# Side-chain swaps in an antibody Fv directed at an XkdW family protein

The target is an XkdW family protein from Bacillus.

Target sequence: MIIYDAIMYKYPNAIPNQDFEIRAENGNVYISKWNLSESAPSQEELELWWEESQQYPAYIDEDPLKTLGEQLSQERIARKKIERANQTMENELAALKLELFHLKGGQEK

Starting Fv, with heavy (HC) and light (LC) chains each numbered sequentially: VH: EVQLLESGGGLVQPGGSLRLSCAASGFTFDFPYMGWVRQAPGKGLEWVSSIHQYVNEIYYADSVKGRFTISRDNSKNTLYLQMNSLRAEDTAVYYCAKRPPYGRGYYRIYWGQGTLVTVSS VL: DIQMTQSPSSLSASVGDRVTITCRASQYIGRALNWYQQKPGKAPKLLIYSASRLQSGVPSRFSGSGSGTDFTLTISSLQPEDFATYYCQQYYTYLYTFGQGTKVEIK

Here is the predicted structure of the unmutated complex.
Amino acid sequence: MIIYDAIMYKYPNAIPNQDFEIRAENGNVYISKWNLSESAPSQEELELWWEESQQYPAYIDEDPLKTLGEQLSQERIARKKIERANQTMENELAALKLELFHLKGGQEK
Amino acid sequence: EVQLLESGGGLVQPGGSLRLSCAASGFTFDFPYMGWVRQAPGKGLEWVSSIHQYVNEIYYADSVKGRFTISRDNSKNTLYLQMNSLRAEDTAVYYCAKRPPYGRGYYRIYWGQGTLVTVSS
Amino acid sequence: DIQMTQSPSSLSASVGDRVTITCRASQYIGRALNWYQQKPGKAPKLLIYSASRLQSGVPSRFSGSGSGTDFTLTISSLQPEDFATYYCQQYYTYLYTFGQGTKVEIK
Repeated sequence: MIIYDAIMYKYPNAIPNQDFEIRAENGNVYISKWNLSESAPSQEELELWWEESQQYPAYIDEDPLKTLGEQLSQERIARKKIERANQTMENELAALKLELFHLKGGQEK
Repeated sequence: EVQLLESGGGLVQPGGSLRLSCAASGFTFDFPYMGWVRQAPGKGLEWVSSIHQYVNEIYYADSVKGRFTISRDNSKNTLYLQMNSLRAEDTAVYYCAKRPPYGRGYYRIYWGQGTLVTVSS
Repeated sequence: DIQMTQSPSSLSASVGDRVTITCRASQYIGRALNWYQQKPGKAPKLLIYSASRLQSGVPSRFSGSGSGTDFTLTISSLQPEDFATYYCQQYYTYLYTFGQGTKVEIK
């Protein structure tokens, strides 16, 4: 499980690299610093928080104000519709090139 | 909604280099987790590399270790892939992938449209 | 690295059939599993997240189940638009991995 996500689920107002720090050494990921007033979580607590976070849709079941914030973000994205029309055409072109590439079996070397 | 745009793909000779970039447009989050996914013709999807803002480790697939370098510019929320010593088997569509922080799309990965890299004589 | 093994590699089925695809992780991943659909020439589309949760806009004929190491994607009544390749993908570790894919062909 991803320790960063478990902590941010439990403490959504925590500031990474100030309230806690995470390090990875030789594939081992661990909490290297804990500055919150609550006790540092055990591995069992982190696993439980991770499992809980997997059960909640982050923006559907949360505060309506957070949902409105995501909708505002989507509306701002819609203002760039013209710019993204070019991206959509480029994506379709890339998809067609990929389809041709797969149909040709990578003939060009 | 967030949209991802890859660039830097093209035709290159074996042994050559390319640098891919991925920019986000629209209202953007901080993306703590970013990565590159590729798909060779007629083949499946492969995660080639990932980077996390708050974890000091970078991950590579064995097939690209030592040849590819992932990096990010957090001020621009931009992701890069430097590809060196390219081989024919690196020919693929390369997708940028980014995951928002918790609370902004429940573990959803945002995908770019892909950029084609062709390694051929 | 967590290896994801899908079964079968391909299948042929008729419209209306019930289709089941399995995915096995090489180690415990809890419910940290996505299912994707990819049609030729398109980017992958998320169907199922957190092993069993249906993504918005995905038809209810798609369902997912499982936890731990063994997972299943089910299409209750196959439709012509469902011919595609399906991938499982774990997000339990910092390096995500995909299954090799399952190609579904309509008879």

All structures and binding outcomes are computed, and none has been tested experimentally.

## Step 1

Swapping HC R99->Y and LC R53->W leaves a weaker predicted binder than the starting design, the first parent. In the parent, HC R99 in CDR-H3 forms a salt bridge with target D5, while LC R53 in CDR-L2 packs against target Q55 and hydrogen-bonds to its backbone. Both swaps trade a positive charge for an aromatic ring, but the variant cannot be placed reliably, so its contacts are unknown. The parent is retained.

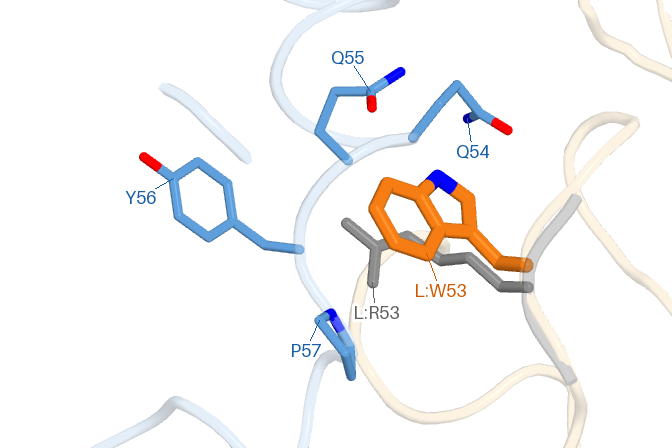
LC R53->W overlaid on the parent pose near target Q55 and P57, with the old side chain gray, the new one orange and target residues blue. These views use one predicted model apiece and draw its polar contacts as dashes; the text goes by what most predictions agree on, which may be fewer bonds.

## Step 2

The combination of HC Y102->P, LC R53->F and LC T93->S appears roughly inconsequential for predicted binding. The pose shifts, and HC 102 in CDR-H3 moves from target Y9 and S53 to Y4, D5 and M8 on the first helix. LC F53 exchanges the contacts with target Q55 for packing on P57, and HC Y107 gains a hydrogen bond to the target S53 backbone. LC 93 only grazes target I2, before and after. Gains and losses may cancel, and the parent stays.

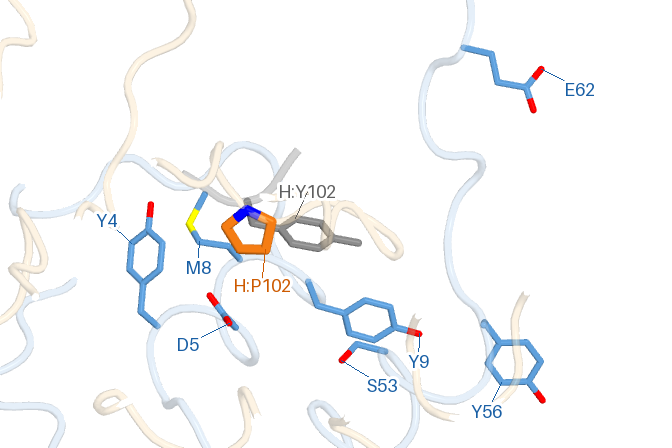
HC Y102->P beside target Y4, D5, M8, Y9 and S53.

## Step 3

With HC G26->D and HC Y54->M introduced, predicted affinity falls. HC G26 in CDR-H1 has no stable contact, whereas HC Y54 in CDR-H2 rests against target Y4 and P16. A flexible methionine may fit these rings less well than tyrosine, although no dependable pose emerges to test this. Neither swap is kept.

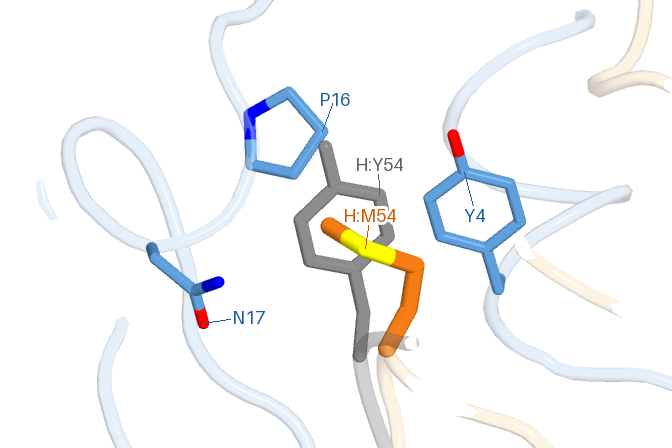
HC Y54->M near target Y4, P16 and N17.

## Step 4

The predicted affinity conferred by HC G26->Y, HC R99->N and LC Y91->L about equals that of the parent. HC 26 still makes no lasting contact, and HC N99 gives up the salt bridge to target D5. LC Y91 in CDR-L3 packs on target W50 and Q54 and hydrogen-bonds to Q54, while the leucine merely brushes target I2. The shifted pose also loses LC R53 packing on target Q55 and a backbone bond between LC Y92 and target M1. The contacts do not explain why these losses are tolerated. The parent is unchanged.

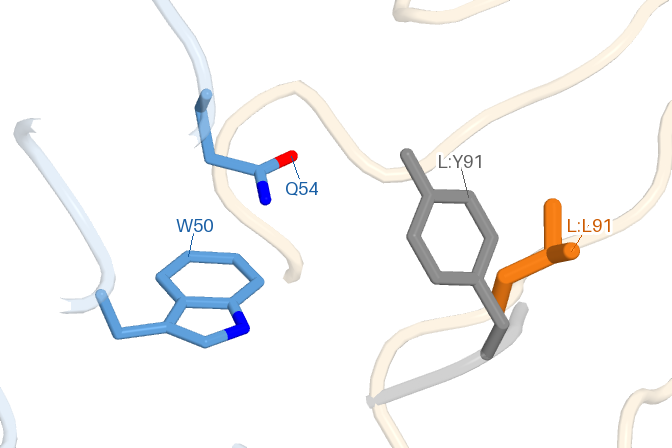
LC Y91->L beside target W50 and Q54.

## Step 5

The binder is altered by HC Y54->M and HC Y107->V, and its modelled grip loosens. In the parent, HC Y107 in CDR-H3 spans two target helices, touching D5, W50 and Q54. Valine is probably too short to do so, and the HC Y54 ring is also gone, but the variant has no trustworthy pose. Both tyrosines stay.

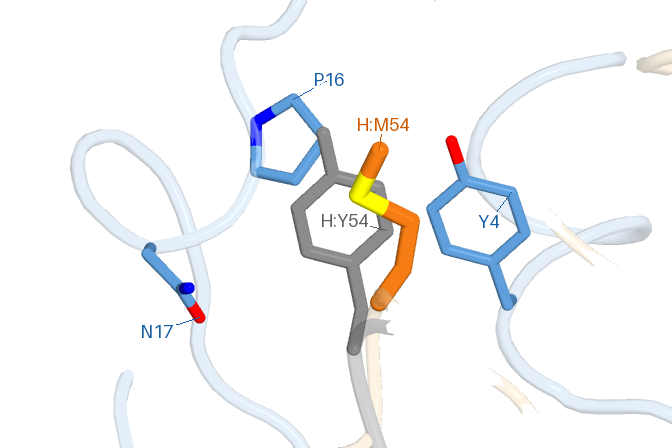
HC Y54->M overlaid on the parent pose near target Y4 and P16.

## Step 6

Pairing HC F27->L with HC Y54->W seems to diminish computed affinity. HC 27 in CDR-H1 has no regular contact in either form. The tryptophan keeps target Y4 and P16 and adds N17, but the pose moves and LC Y91 stops packing on target Q54. The larger ring may gain locally at a cost elsewhere. The pair is dropped.

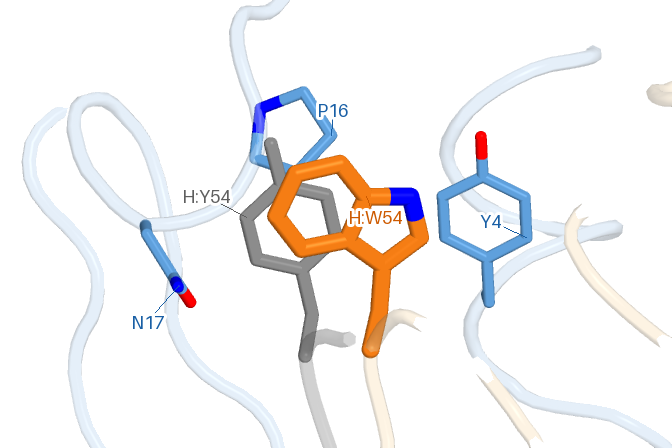
HC Y54->W beside target Y4, P16 and N17.

## Step 7

Swapping HC F27->Y and LC Y94->K leaves a weaker predicted binder. HC F27 does not engage the target consistently, but LC Y94 in CDR-L3 covers target I2 and V29. A charged lysine plausibly suits this hydrophobic patch poorly, though the variant's placement is too uncertain to say. The parent stands.

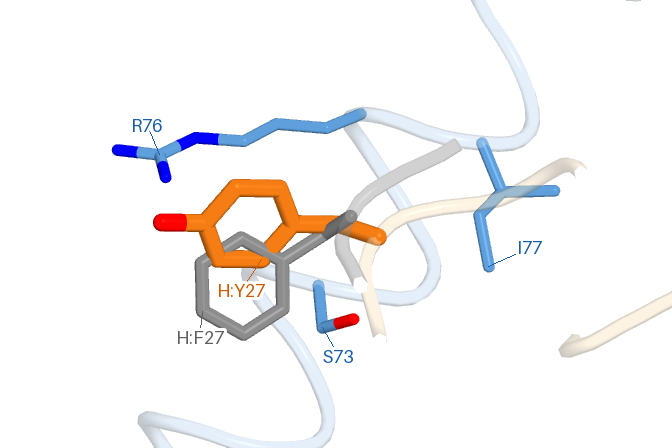
HC F27->Y overlaid on the parent pose near target S73, R76 and I77.

## Step 8

The pair HC Y106->G and LC Y91->G appears beneficial to predicted binding. HC 106 in CDR-H3 gives up packing on target P57 and only skims S53. LC 91 gives up target W50 and Q54 and only skims I2. HC Y102 also loses its packing on target S53. These losses do not explain the gain, although removing two bulky rings may let the loops settle into the shifted pose. This variant becomes the parent.

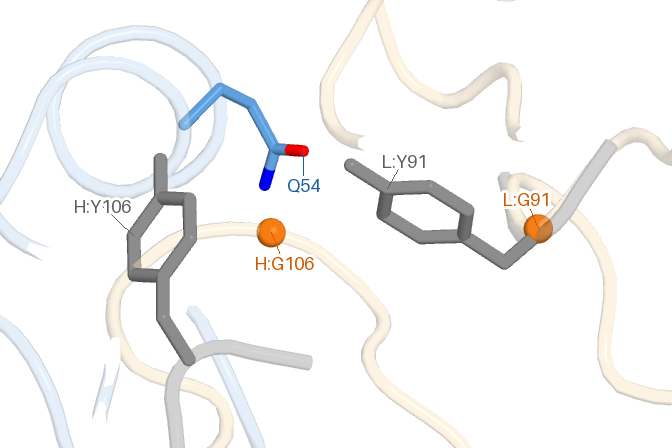
HC Y106->G and LC Y91->G near target Q54, with the old binder overlaid on the new pose.

## Step 9

With HC R99->F and HC Y102->F introduced, predicted affinity falls sharply. Phenylalanine cannot reproduce the HC R99 salt bridge to target D5. The other swap removes a hydroxyl from HC Y102, which in this parent lies only lightly against target D5, E70 and Q74. A less polar loop may suit these neighbors poorly, but no reliable pose is obtained. Neither swap is adopted.

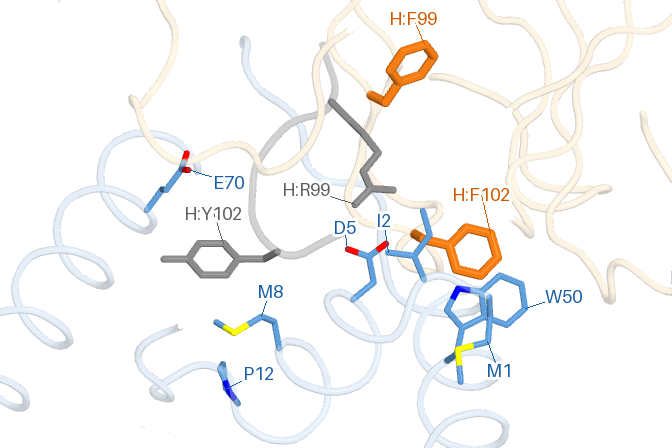
HC R99->F and HC Y102->F overlaid on the parent pose near target D5, M8 and E70.

## Step 10

The predicted affinity conferred by HC R108->M and LC Y92->T trails far behind that of the parent. There, HC R108 in CDR-H3 lies against target A58, and LC Y92 in CDR-L3 packs on target M1 and W50. Threonine is probably too small to cover both, though the variant's pose is unresolved and either swap could be responsible. The parent is kept.

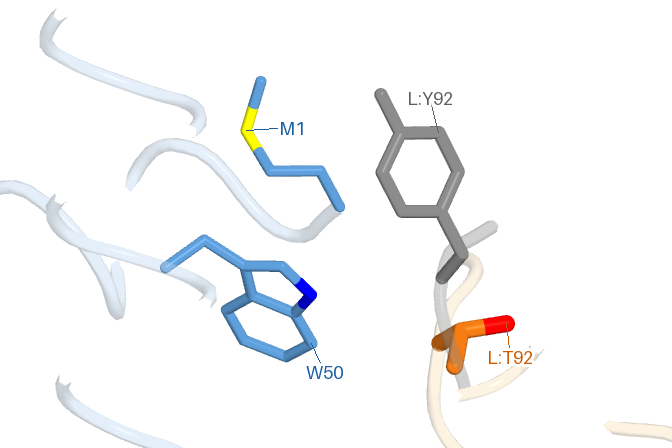
LC Y92->T near target M1 and W50.

## Step 11

The binder is altered by HC R99->M and LC Y96->L, and its modelled grip loosens greatly. Methionine offers much of arginine's length but no charge to pair with target D5. LC Y96 in CDR-L3 makes only marginal contact with target I2, so any role it has may be structural. No convincing pose is found, and both swaps are discarded.

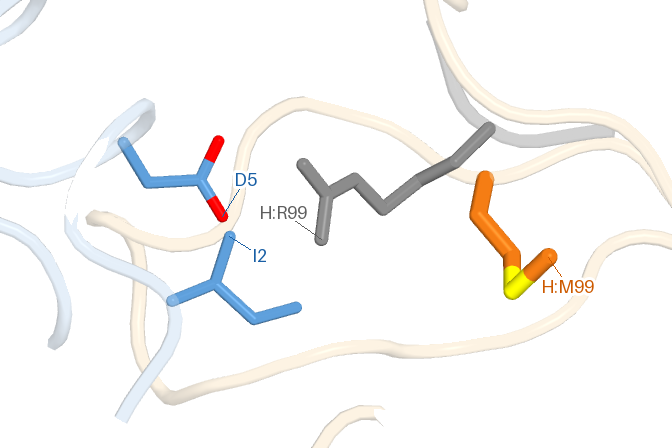
HC R99->M overlaid on the parent pose near target I2 and D5.

## Step 12

Combining HC G105->I with LC G30->V seems to diminish computed affinity. HC 105 in CDR-H3 exchanges a backbone-to-backbone hydrogen bond with target S53 for packing on E70. LC 30 in CDR-L1 goes from grazing target W50 to packing on W50 and E51. As the pose shifts, HC Y102 regains target S53, but hydrogen bonds from HC Y107 to target W50 and from LC Y28 to target E51 disappear. The added nonpolar contact apparently fails to repay the lost bonds, and both glycines stay.

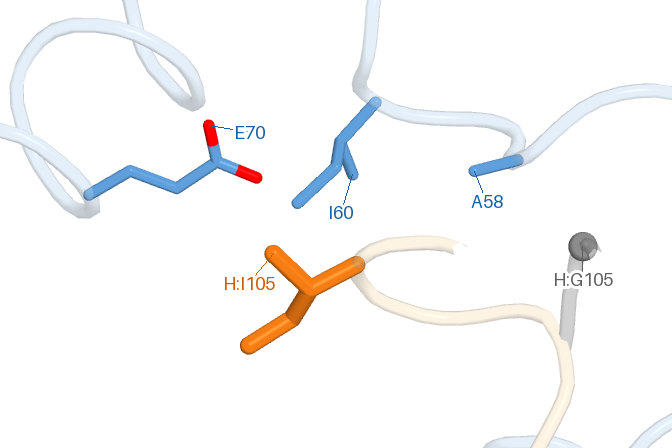
HC G105->I near target A58, I60 and E70, with the old binder overlaid on the new pose.

## Step 13

Swapping HC F29->L and LC R53->F leaves a stronger predicted binder. HC 29 in CDR-H1 has no persistent contact in this parent or the variant. LC 53 trades its hydrogen bond to the target Q55 backbone for packing across Q55, Y56 and P57, where a helix gives way to a loop. The pose shifts, and HC Y107 loses its bond to target W50. A flat ring plausibly suits the tyrosine and proline here, although this swap is not isolated and gave no net gain in the step 2 combination. The variant becomes the parent.

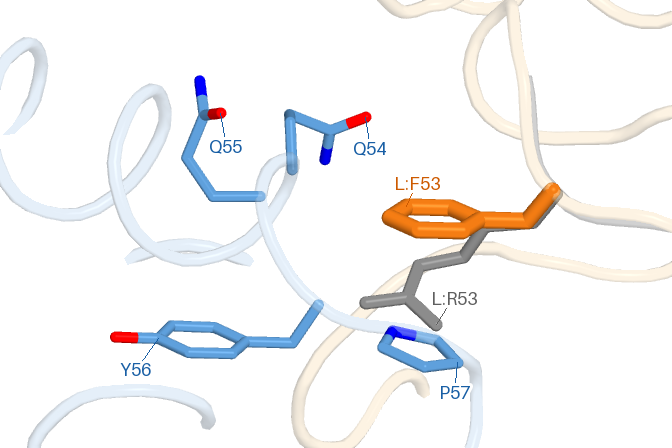
LC R53->F beside target Q55, Y56 and P57, with the old binder overlaid on the new pose.

## Step 14

The pair HC R99->P and LC Y49->F appears highly detrimental to predicted binding. Proline loses the salt bridge to target D5 and finds no steady replacement. The framework residue LC Y49 packs on target P57 and A58 and hydrogen-bonds to the A58 backbone, whereas phenylalanine packs on P57 and Y59 without that bond. The pose moves, and HC Y102 stops packing on target D5. Losing polar anchors on both chains may account for the drop. The parent is retained.

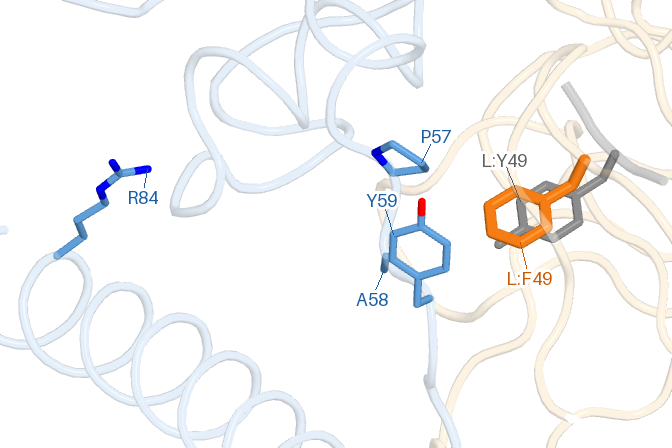
LC Y49->F beside target P57, A58 and Y59.

## Step 15

With HC R99->L and LC F53->Y introduced, predicted affinity falls steeply. Leucine removes the charge facing target D5, while tyrosine adds a hydroxyl to the ring lying on target Q55, Y56 and P57. The variant cannot be positioned with confidence. Earlier results with nonpolar residues at HC 99 make leucine the likelier cause. Neither swap is kept.

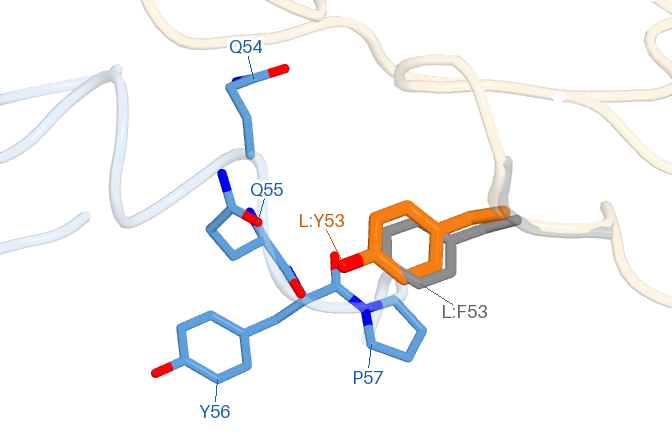
LC F53->Y overlaid on the parent pose near target Q55, Y56 and P57.

## Step 16

The predicted affinity conferred by HC Y102->P, HC G103->R and LC T93->S exceeds that of the parent. HC 102 now packs on target D5 and Y9 instead of D5 and S53. HC 103, previously without a stable contact, hydrogen-bonds to the target Y9 backbone and packs on Y9, P12 and Y56. Arginine suits such a site, with a long stem for packing and a tip that donates hydrogen bonds. LC 93 still only brushes target I2.

In the shifted pose, HC Y107 gains packing on target D5, and HC R108 and LC Y49 bond to the backbone of target A58 and P57, respectively. LC Y92 loses its backbone-to-backbone bond with target M1. The other two swaps were part of the neutral step 2, which points to the arginine without isolating it. All three pass into the new parent.

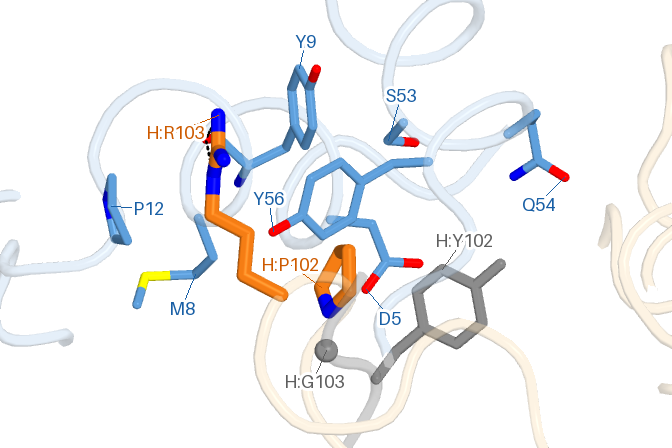
HC Y102->P and HC G103->R beside target D5, Y9, P12 and Y56.

## Step 17

The binder is altered by HC E57->D and LC Y96->S, and its modelled grip loosens considerably. The shorter HC D57 in CDR-H2 packs on target A24, which the glutamate only grazed, while LC 96 loses its faint contact with target I2. Further away, HC P102 loses target Y9, HC R103 loses target Y56, and HC R108 no longer bonds to target A58. LC Y96 may help support CDR-H3, which would also fit step 11, but the swaps are not separated. The parent stands.

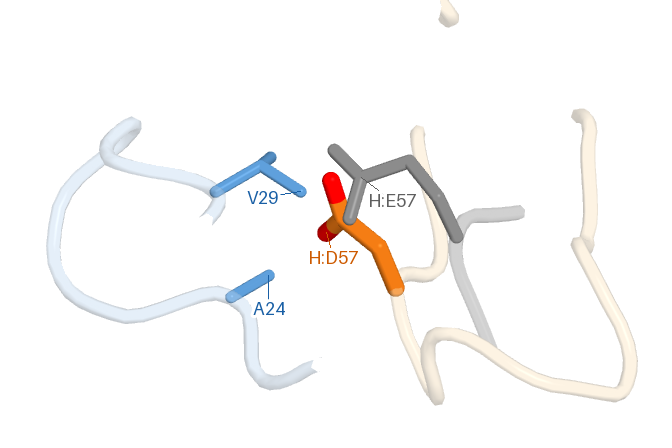
HC E57->D beside target A24 and V29.

## Final design

The best design comes from step 16. It carries HC F29->L, Y102->P, G103->R and Y106->G, together with LC R53->F, Y91->G and T93->S. It is predicted to bind far better than the starting design, with moderate confidence in the interface.

Final sequence: VH: EVQLLESGGGLVQPGGSLRLSCAASGFTLDFPYMGWVRQAPGKGLEWVSSIHQYVNEIYYADSVKGRFTISRDNSKNTLYLQMNSLRAEDTAVYYCAKRPPPRRGGYRIYWGQGTLVTVSS VL: DIQMTQSPSSLSASVGDRVTITCRASQYIGRALNWYQQKPGKAPKLLIYSASFLQSGVPSRFSGSGSGTDFTLTISSLQPEDFATYYCQQGYSYLYTFGQGTKVEIK

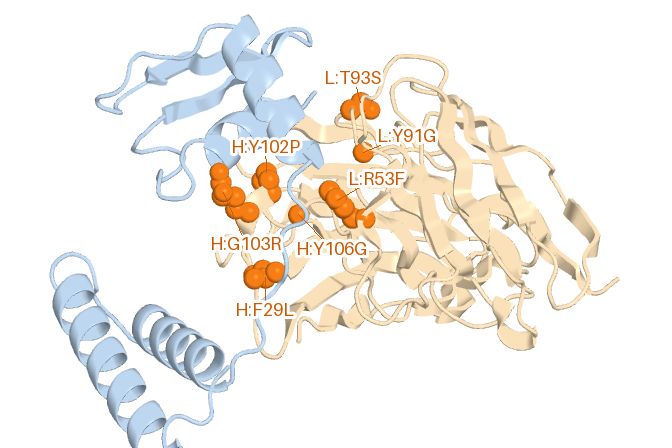
The final complex, with the target pale blue, the binder pale orange and side chains that differ from the start as orange spheres.

## What the predictions favor

Because every step combines swaps, these preferences are inferences. At the target's first helix, the predictions favor HC R99 paired with target D5, a compact HC P102 against target D5 and Y9, and a long HC R103 reaching target Y9, P12 and Y56. Tyrosines carry much of the remaining interface: HC Y54 on target Y4 and P16, HC Y107 on target D5, S53 and Q54, LC Y92 on target M1 and W50, and LC Y94 on target I2 and V29. Target Q55 through A58 suits a phenylalanine at LC 53, with LC Y49 and HC R108 donating hydrogen bonds to the target backbone.

The predictions disfavor aromatic or nonpolar residues at HC 99, where only the variant with polar asparagine holds level. They also disfavor methionine or tryptophan at HC 54 and smaller residues at LC 96. More bulk is not reliably helpful: the modelled interface fares better with glycines at HC 106 and LC 91, and worse when those at HC 105 and LC 30 are enlarged together.